Scientist: The target is a cyclic nucleotide-binding domain-containing protein from Bacteria candidate phyla.

Target sequence: MNLLLTILKTVPFFQSLTEEQHLSIIEHIMMQYFPAHYKLFEKGVLGSAMYIIKSGVVRIYDEKGDLANLGEGDFFGEMALIESEPRNAGAETLSDCEIFVLNKEDFAALMQKSPPIAQKVEEAYRARKAQNQSNAA

Starting binder: QEKTIAEHLERFIRFVEEQGPNVTFPPPPPGEGPPPDPNTPSGAIEVLMNFYRDYKRKKGVEDPEEARRAALAKARELRDAAQ

Predicted starting complex, target first:
Amino acid sequence: MNLLLTILKTVPFFQSLTEEQHLSIIEHIMMQYFPAHYKLFEKGVLGSAMYIIKSGVVRIYDEKGDLANLGEGDFFGEMALIESEPRNAGAETLSDCEIFVLNKEDFAALMQKSPPIAQKVEEAYRARKAQNQSNAA
Amino acid sequence: QEKTIAEHLERFIRFVEEQGPNVTFPPPPPGEGPPPDPNTPSGAIEVLMNFYRDYKRKKGVEDPEEARRAALAKARELRDAAQ
Repeated sequence: MNLLLTILKTVPFFQSLTEEQHLSIIEHIMMQYFPAHYKLFEKGVLGSAMYIIKSGVVRIYDEKGDLANLGEGDFFGEMALIESEPRNAGAETLSDCEIFVLNKEDFAALMQKSPPIAQKVEEAYRARKAQNQSNAA
Repeated sequence: QEKTIAEHLERFIRFVEEQGPNVTFPPPPPGEGPPPDPNTPSGAIEVLMNFYRDYKRKKGVEDPEEARRAALAKARELRDAAQ
């Protein structure tokens, strides 16, 4: 049995995928280990990946302070891919993390092939965009 | 019980064992910072990731299982020294 496939099926973000879709995505998706206090990216840097947290805690922040702490099942980094713009916040691990890294090509494929995933990502995008506009005011 | 360097290394070892021969690690963090401090939990992991990256660069990609085994051996050495 493919261990990555088994793990992928336990992650809420991917649970709406069909078996065929799970088999397709494991060909391209990576799960990586990040130690605590690892800076995944800084605000203003061009982004090429989205992140889905399998385990651990990630802090989202900017020059004003902490914006959010994200945990198991949460995702981040989607805004830069959707907007084709530099990162609008920084991301740093607060614990050891296991994180799925979804490159821009795989992200685009998921958004086209899975309406439930696309809806979930778009809902988070809109909520976070509205929150960012409120905080910037 | 407080997470020790040895406990962090044990979790890292289990992750690498579970990933198999094609394990990869993220690129080094962006920007300039001090070199990782192996006497901290996160620094020890960063040292191991750098060891793996350097091993693959020097050896190429001809045998990813060799690089994985070398990283595991180094990780076990550091874990044992930290206990």

Colleague: All structures and outcomes here are computed predictions, untested by experiment.

Scientist: The first round changes T to S at position 24, a binder loop residue that grazes target M30 and Q32. Does that hurt binding?

Colleague: No, it is predicted to help, and this becomes the working design. S24 rests against target M30 and hydrogen-bonds to Q32. Losing the methyl branch may let the hydroxyl settle closer to that strand.

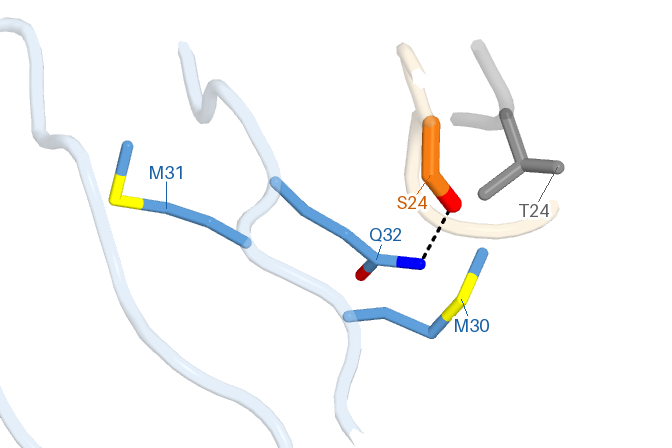
T to S at position 24 beside target M30, M31 and Q32, with the old side chain gray, the new one orange and target residues blue. Dashes in these pictures mark polar contacts in a single prediction; some don't hold up in repeat predictions, and the text doesn't count them.

Scientist: Next come R to D at position 11, Q to I at 19, N to T at 22 and P to A at 29. Binder R11 touches target Y33 and hydrogen-bonds to S55 and the D96 backbone. Q19 brushes target L4 and M31, N22 has no steady partner, and P29 meets target Y38. Is this a worse binder?

Colleague: Yes, far worse in the prediction, with no reliable placement, so the edits are dropped. Aspartate near target D96 and E98 could be repelled, though any of the edits may contribute.

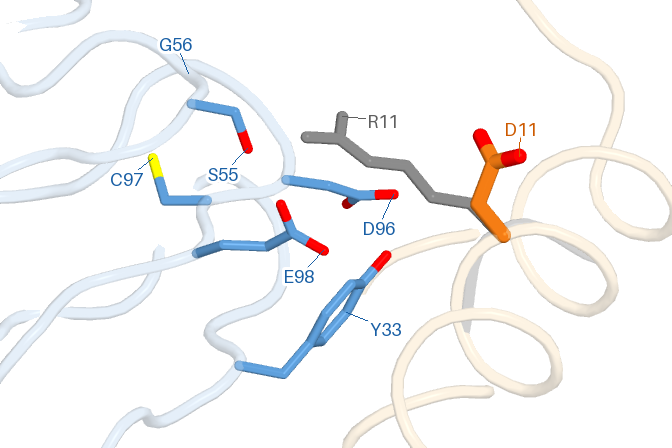
R to D at position 11, with target Y33, S55, D96 and E98.

Scientist: Take F to L at position 15 and P to W at 28. Binder F15 covers target M31, Q32, Y33 and E98, while P28 skims Y38. Is that bad news?

Colleague: Neither good nor bad for predicted binding, so the working design stays. L15 keeps all but target E98, and W28 meets Q32. The binder shifts: H8 trades target D96 for Y33, R11 loses its hydrogen bonds, and K3 forms a salt bridge with target D96. Gains and losses may cancel.

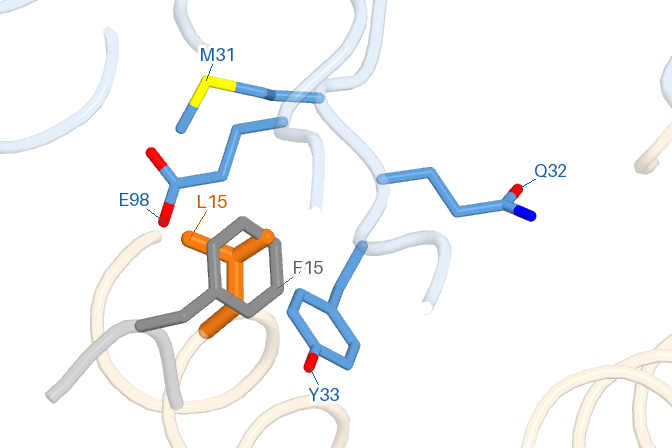
F to L at position 15, with target M31, Q32, Y33 and E98.

Scientist: In the second helix, binder S42 lightly touches target P35 and A36, and E46 grazes P35 and Y38. Changing S to Y at position 42 and E to D at 46 would impair recognition. True?

Colleague: True, predicted recognition is badly impaired and the binding mode is uncertain. Neither edit is kept. Tyrosine may be too bulky beside that target loop, but its effect can't be separated from the aspartate's.

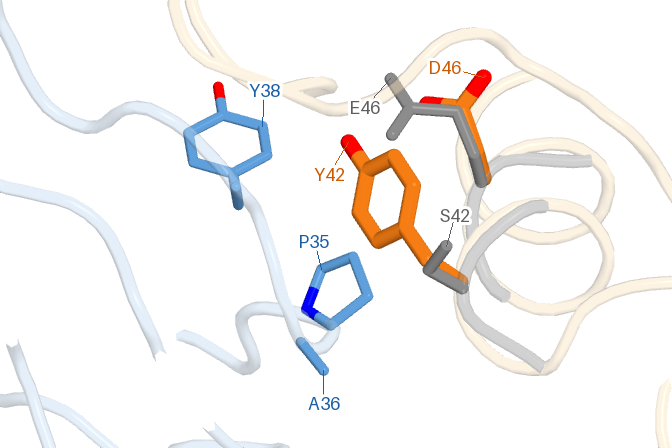
S to Y at position 42 and E to D at 46, overlaid on the earlier pose near target P35, A36 and Y38.

Scientist: Now R to Y at position 11, F to Y at 15, Q to L at 19 and P to K at 26. Binder R11 and F15 share target Y33, Q19 brushes L4 and M31, and P26 lies against Q32, F34 and Y38. Does this loosen the hold?

Colleague: Yes, the modelled hold falls sharply, with no dependable pose, and the set is discarded. Losing both the arginine's charge and the proline's fit against aromatic rings could explain it.

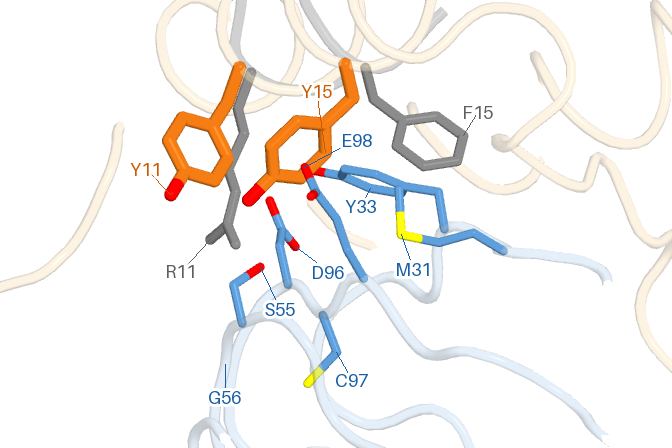
F to Y at position 15 and R to Y at 11, overlaid on the earlier pose near target M31, Y33, S55 and E98.

Scientist: What about I to K at position 5, G to D at 31, S to A at 42 and M to I at 49? Binder I5 and G31 have no steady partners, S42 skims target P35 and A36, and M49 touches P35. Does binding improve?

Colleague: Yes, predicted binding goes up, and all four enter the working design. A42 sits against target A36, I49 keeps P35, and K5 and D31 make no steady contact. Binder E32 comes near the like charge of target E42. Alanine may suit the small nonpolar spot at A36, but no edit earns the credit alone.

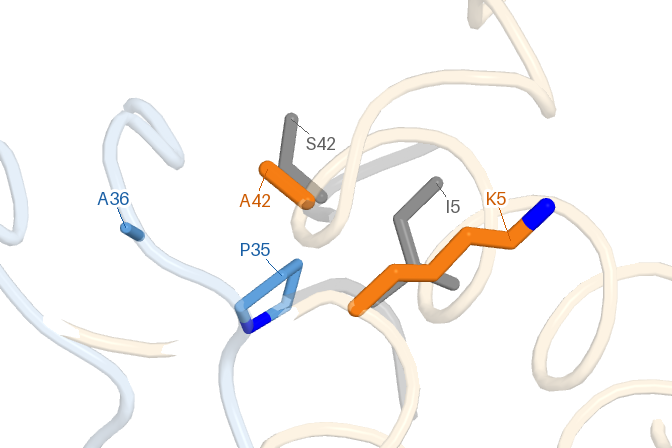
S to A at position 42 and I to K at 5, with target P35 and A36.

Scientist: Then F to M at position 12, F to M at 15, P to M at 29 and A to W at 42. Both binder phenylalanines touch target Y33, P29 touches Y38, and A42 touches A36. Does that hurt?

Colleague: Yes, predicted binding suffers greatly and no trustworthy pose emerges, so we drop them. Flexible methionines may replace the rings poorly, and tryptophan may crowd target A36.

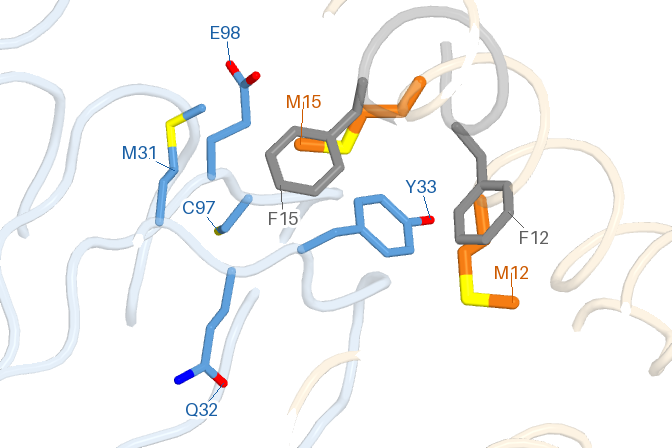
F to M at positions 15 and 12, with target M31, Q32, Y33 and E98.

Scientist: Consider F to L at position 15, E to A at 18, Q to K at 19 and A to K at 42. Binder F15 covers the target's strand around Y33, E18 meets L3, Q19 grazes I7 and M31, and A42 meets A36. Does it bind worse than the working design?

Colleague: Yes, much worse as modelled, with no settled placement, and nothing is kept. L15 was tolerated alongside W28, so suspicion leans toward the other edits, which trim one contact and put lysines beside nonpolar target residues.

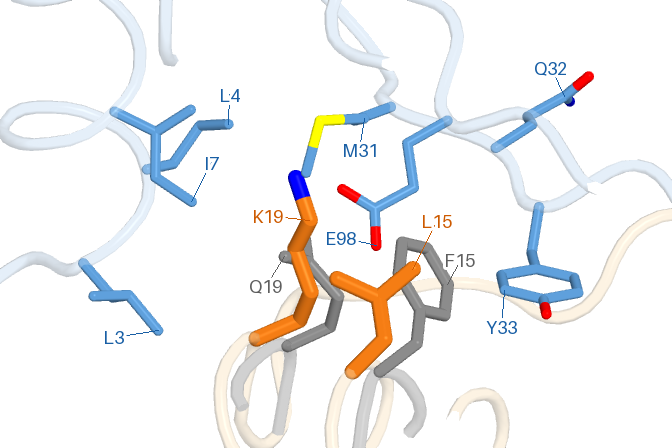
F to L at position 15 and Q to K at 19, overlaid on the earlier pose near target L3, I7, M31 and Y33.

Scientist: In the binder loop, F25 touches target Y33 and makes a backbone hydrogen bond to Q32, while P26 meets Q32, F34 and Y38. Are F to R at position 25 and P to W at 26 bad news?

Colleague: Yes, very bad news for predicted binding, leaving the pose in doubt. The working design stands. Proline restricts the backbone and offers a compact nonpolar ring, so the loop may lose both shape and fit.

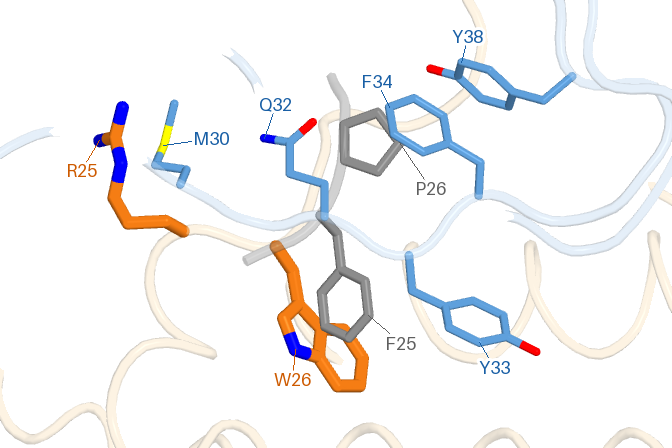
F to R at position 25 and P to W at 26, overlaid on the earlier pose near target Q32, Y33, F34 and Y38.

Scientist: Neither binder E46 nor K56 has a steady target contact now. Changing E to K at position 46 and K to V at 56 would impair recognition. True?

Colleague: Not true; predicted recognition improves greatly, and both join the working design. K46 lies against target Y38, while V56 has no steady partner. Binder Q19 gains target M31, and N22 gains L4 and a hydrogen bond to the I26 backbone. Binder F25 loses its Y33 contact and Q32 bond, and E32 moves away from target E42. Lysine's long chain and positive charge may suit the tyrosine ring, though the pair is never separated.

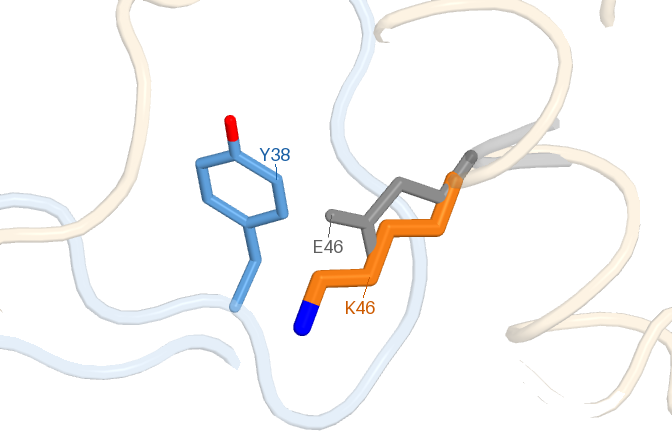
E to K at position 46, with target Y38.

Scientist: Binder R11 now touches target Y33, hydrogen-bonds to S55 and forms a salt bridge with E98. Does R to H at position 11 weaken the hold?

Colleague: Yes, the predicted hold drops steeply, so arginine stays. H11 still touches target Y33 and hydrogen-bonds to it and E98, but the salt bridge and the S55 bond are gone. This lone edit suggests the site needs reach and positive charge, which aspartate and tyrosine also lack.

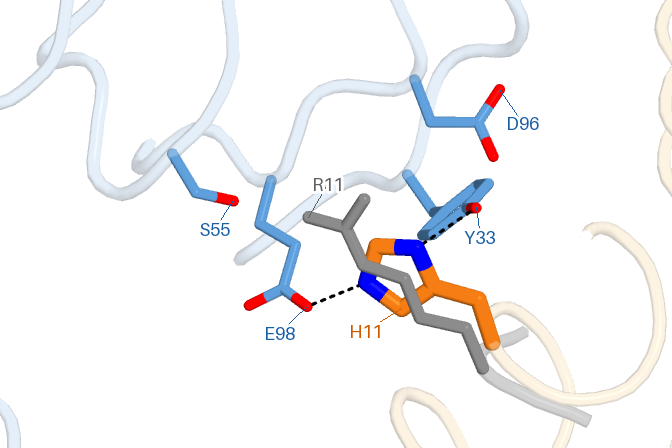
R to H at position 11, with target Y33, S55, D96 and E98.

Scientist: Binder P30 nestles against target K39, F41 and E42. Does P to E at position 30 improve binding?

Colleague: No, it is predicted to bind worse, and proline remains. E30 loses those partners and touches target V45 instead. Probably the loop loosens, and the new acid is unwelcome near target E42.

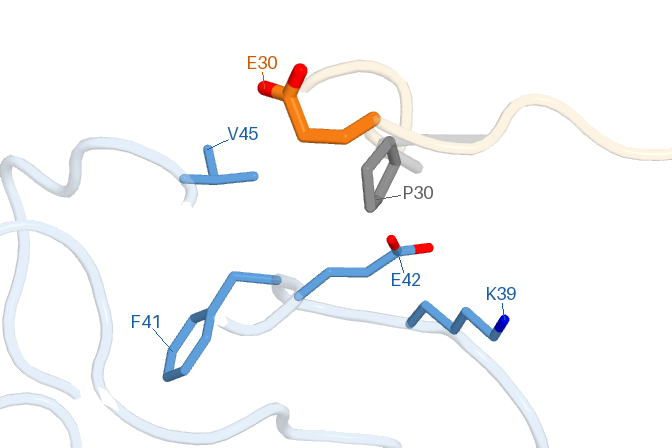
P to E at position 30, with target K39, F41, E42 and V45.

Scientist: Next are F to Y at position 15, S to M at 24, A to S at 42 and I to F at 49. Binder F15 covers target M31 through Y33 and E98, and S24 touches M30 and bonds to Q32 and the M31 backbone. A42 skims target P35 and A36, and I49 meets P35 and Y38. Do these hurt?

Colleague: Yes, severely in the prediction, with no credible pose, so they are dropped. Methionine can't replace serine's hydroxyl, and the larger side chains at 15 and 49 may not fit. The cause isn't isolated.

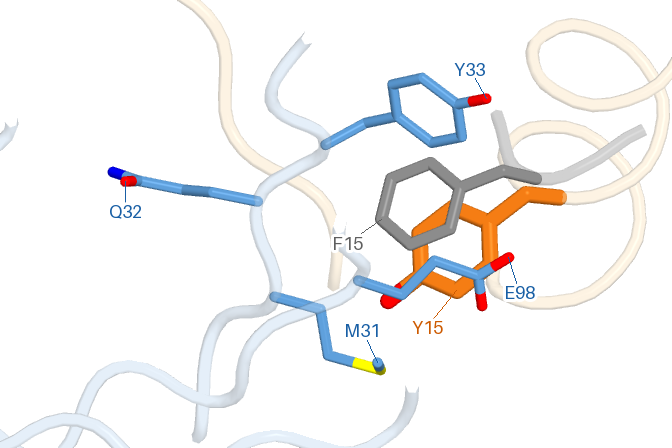
F to Y at position 15, overlaid on the earlier pose near target M31, Q32, Y33 and E98.

Scientist: Now S to T at position 24, D to P at 31, K to L at 46 and R to G at 57. Binder S24 holds target M30 through Q32, D31 forms a salt bridge with K39 while near E42, K46 meets Y38, and R57 has no steady partner. Is this a worse binder?

Colleague: Yes, far worse by prediction, with its position unresolved. We keep none. The starting design docked with threonine, so that alone seems insufficient. The lost salt bridge, the lost lysine or a helix weakened by glycine could contribute.

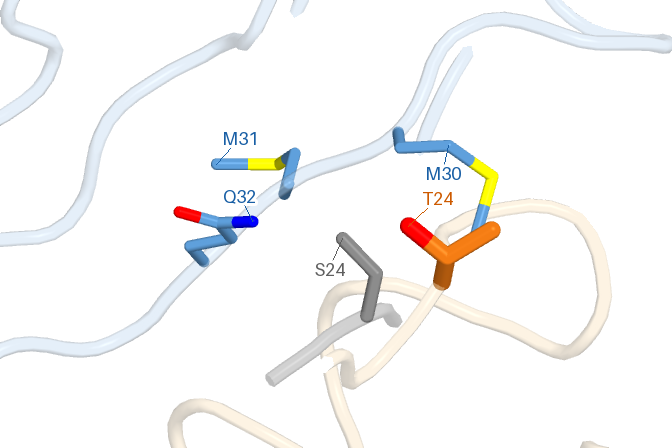
S to T at position 24, overlaid on the earlier pose near target M30, M31 and Q32.

Scientist: Binder P28 only grazes target Y38, and D31 pairs with K39. Are P to F at position 28 and D to F at 31 bad news?

Colleague: Yes, predicted binding is much poorer, no pose is convincing, and both are rejected. Tryptophan at 28 was tolerated earlier, so I suspect the greasy ring at 31, beside charged target K39 and E42.

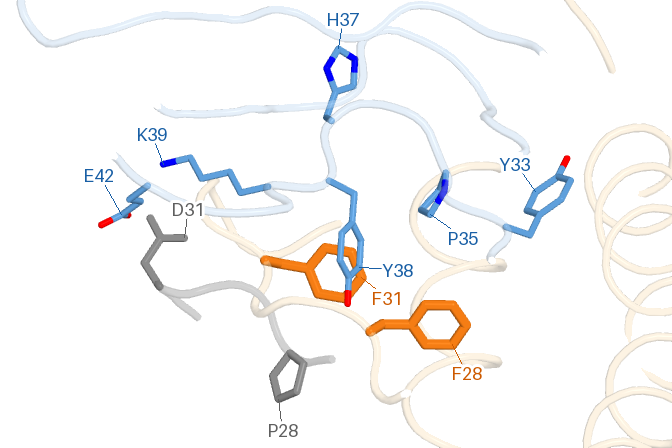
D to F at position 31 and P to F at 28, overlaid on the earlier pose near target Y38, K39 and E42.

Scientist: Binder F25 now just brushes target Q32, and I45 sits against Y33 and P35. Changing F to I at position 25 and I to R at 45 would impair recognition. True?

Colleague: True, modelled recognition is heavily impaired, with no reliable arrangement, so neither carries forward. Arginine may bury a charge in a nonpolar patch, though F25 could also support the binder's own fold.

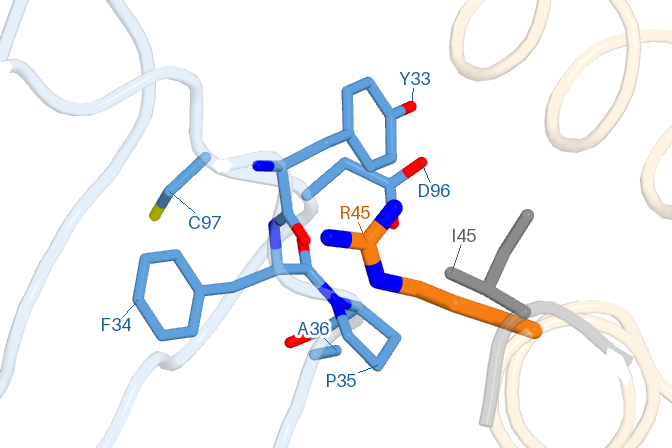
I to R at position 45, overlaid on the earlier pose near target Y33, F34 and P35.

Scientist: Which design is best overall?

Colleague: The working design from round ten, carrying K5, S24, D31, A42, K46, I49 and V56. It is predicted to bind far better than the start, with a confidently modelled interface.

Final binder: QEKTKAEHLERFIRFVEEQGPNVSFPPPPPDEGPPPDPNTPAGAIKVLINFYRDYVRKKGVEDPEEARRAALAKARELRDAAQ

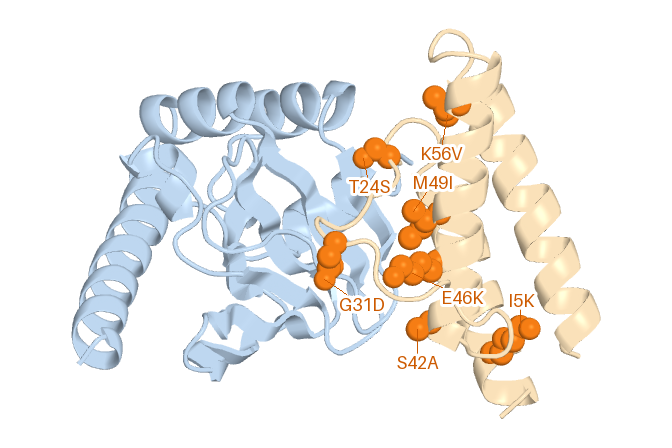
The final complex, with the target pale blue, the binder pale orange and side chains that differ from the start as orange spheres.

Scientist: What does this target want from a binder?

Colleague: The predictions favor nonpolar cover around target Y33 and P35, from binder F12, F15, I45 and I49. Beside it they favor long, positive R11 reaching target S55 and E98, with H8 bonding to D96. Along target M30 through Q32, they favor small, polar S24, with N22 bonding to the target backbone.

Around target Y38 they favor binder prolines at 26, 27 and 29, plus K46. Further along, binder P30 fits against target K39, F41 and E42, and D31 pairs with K39.

The clearest things to avoid are histidine at binder position 11 and glutamate at 30. Bulk at 42, charge at 45 and replacing P26 also look unfavorable, though those appear only in combination with other edits.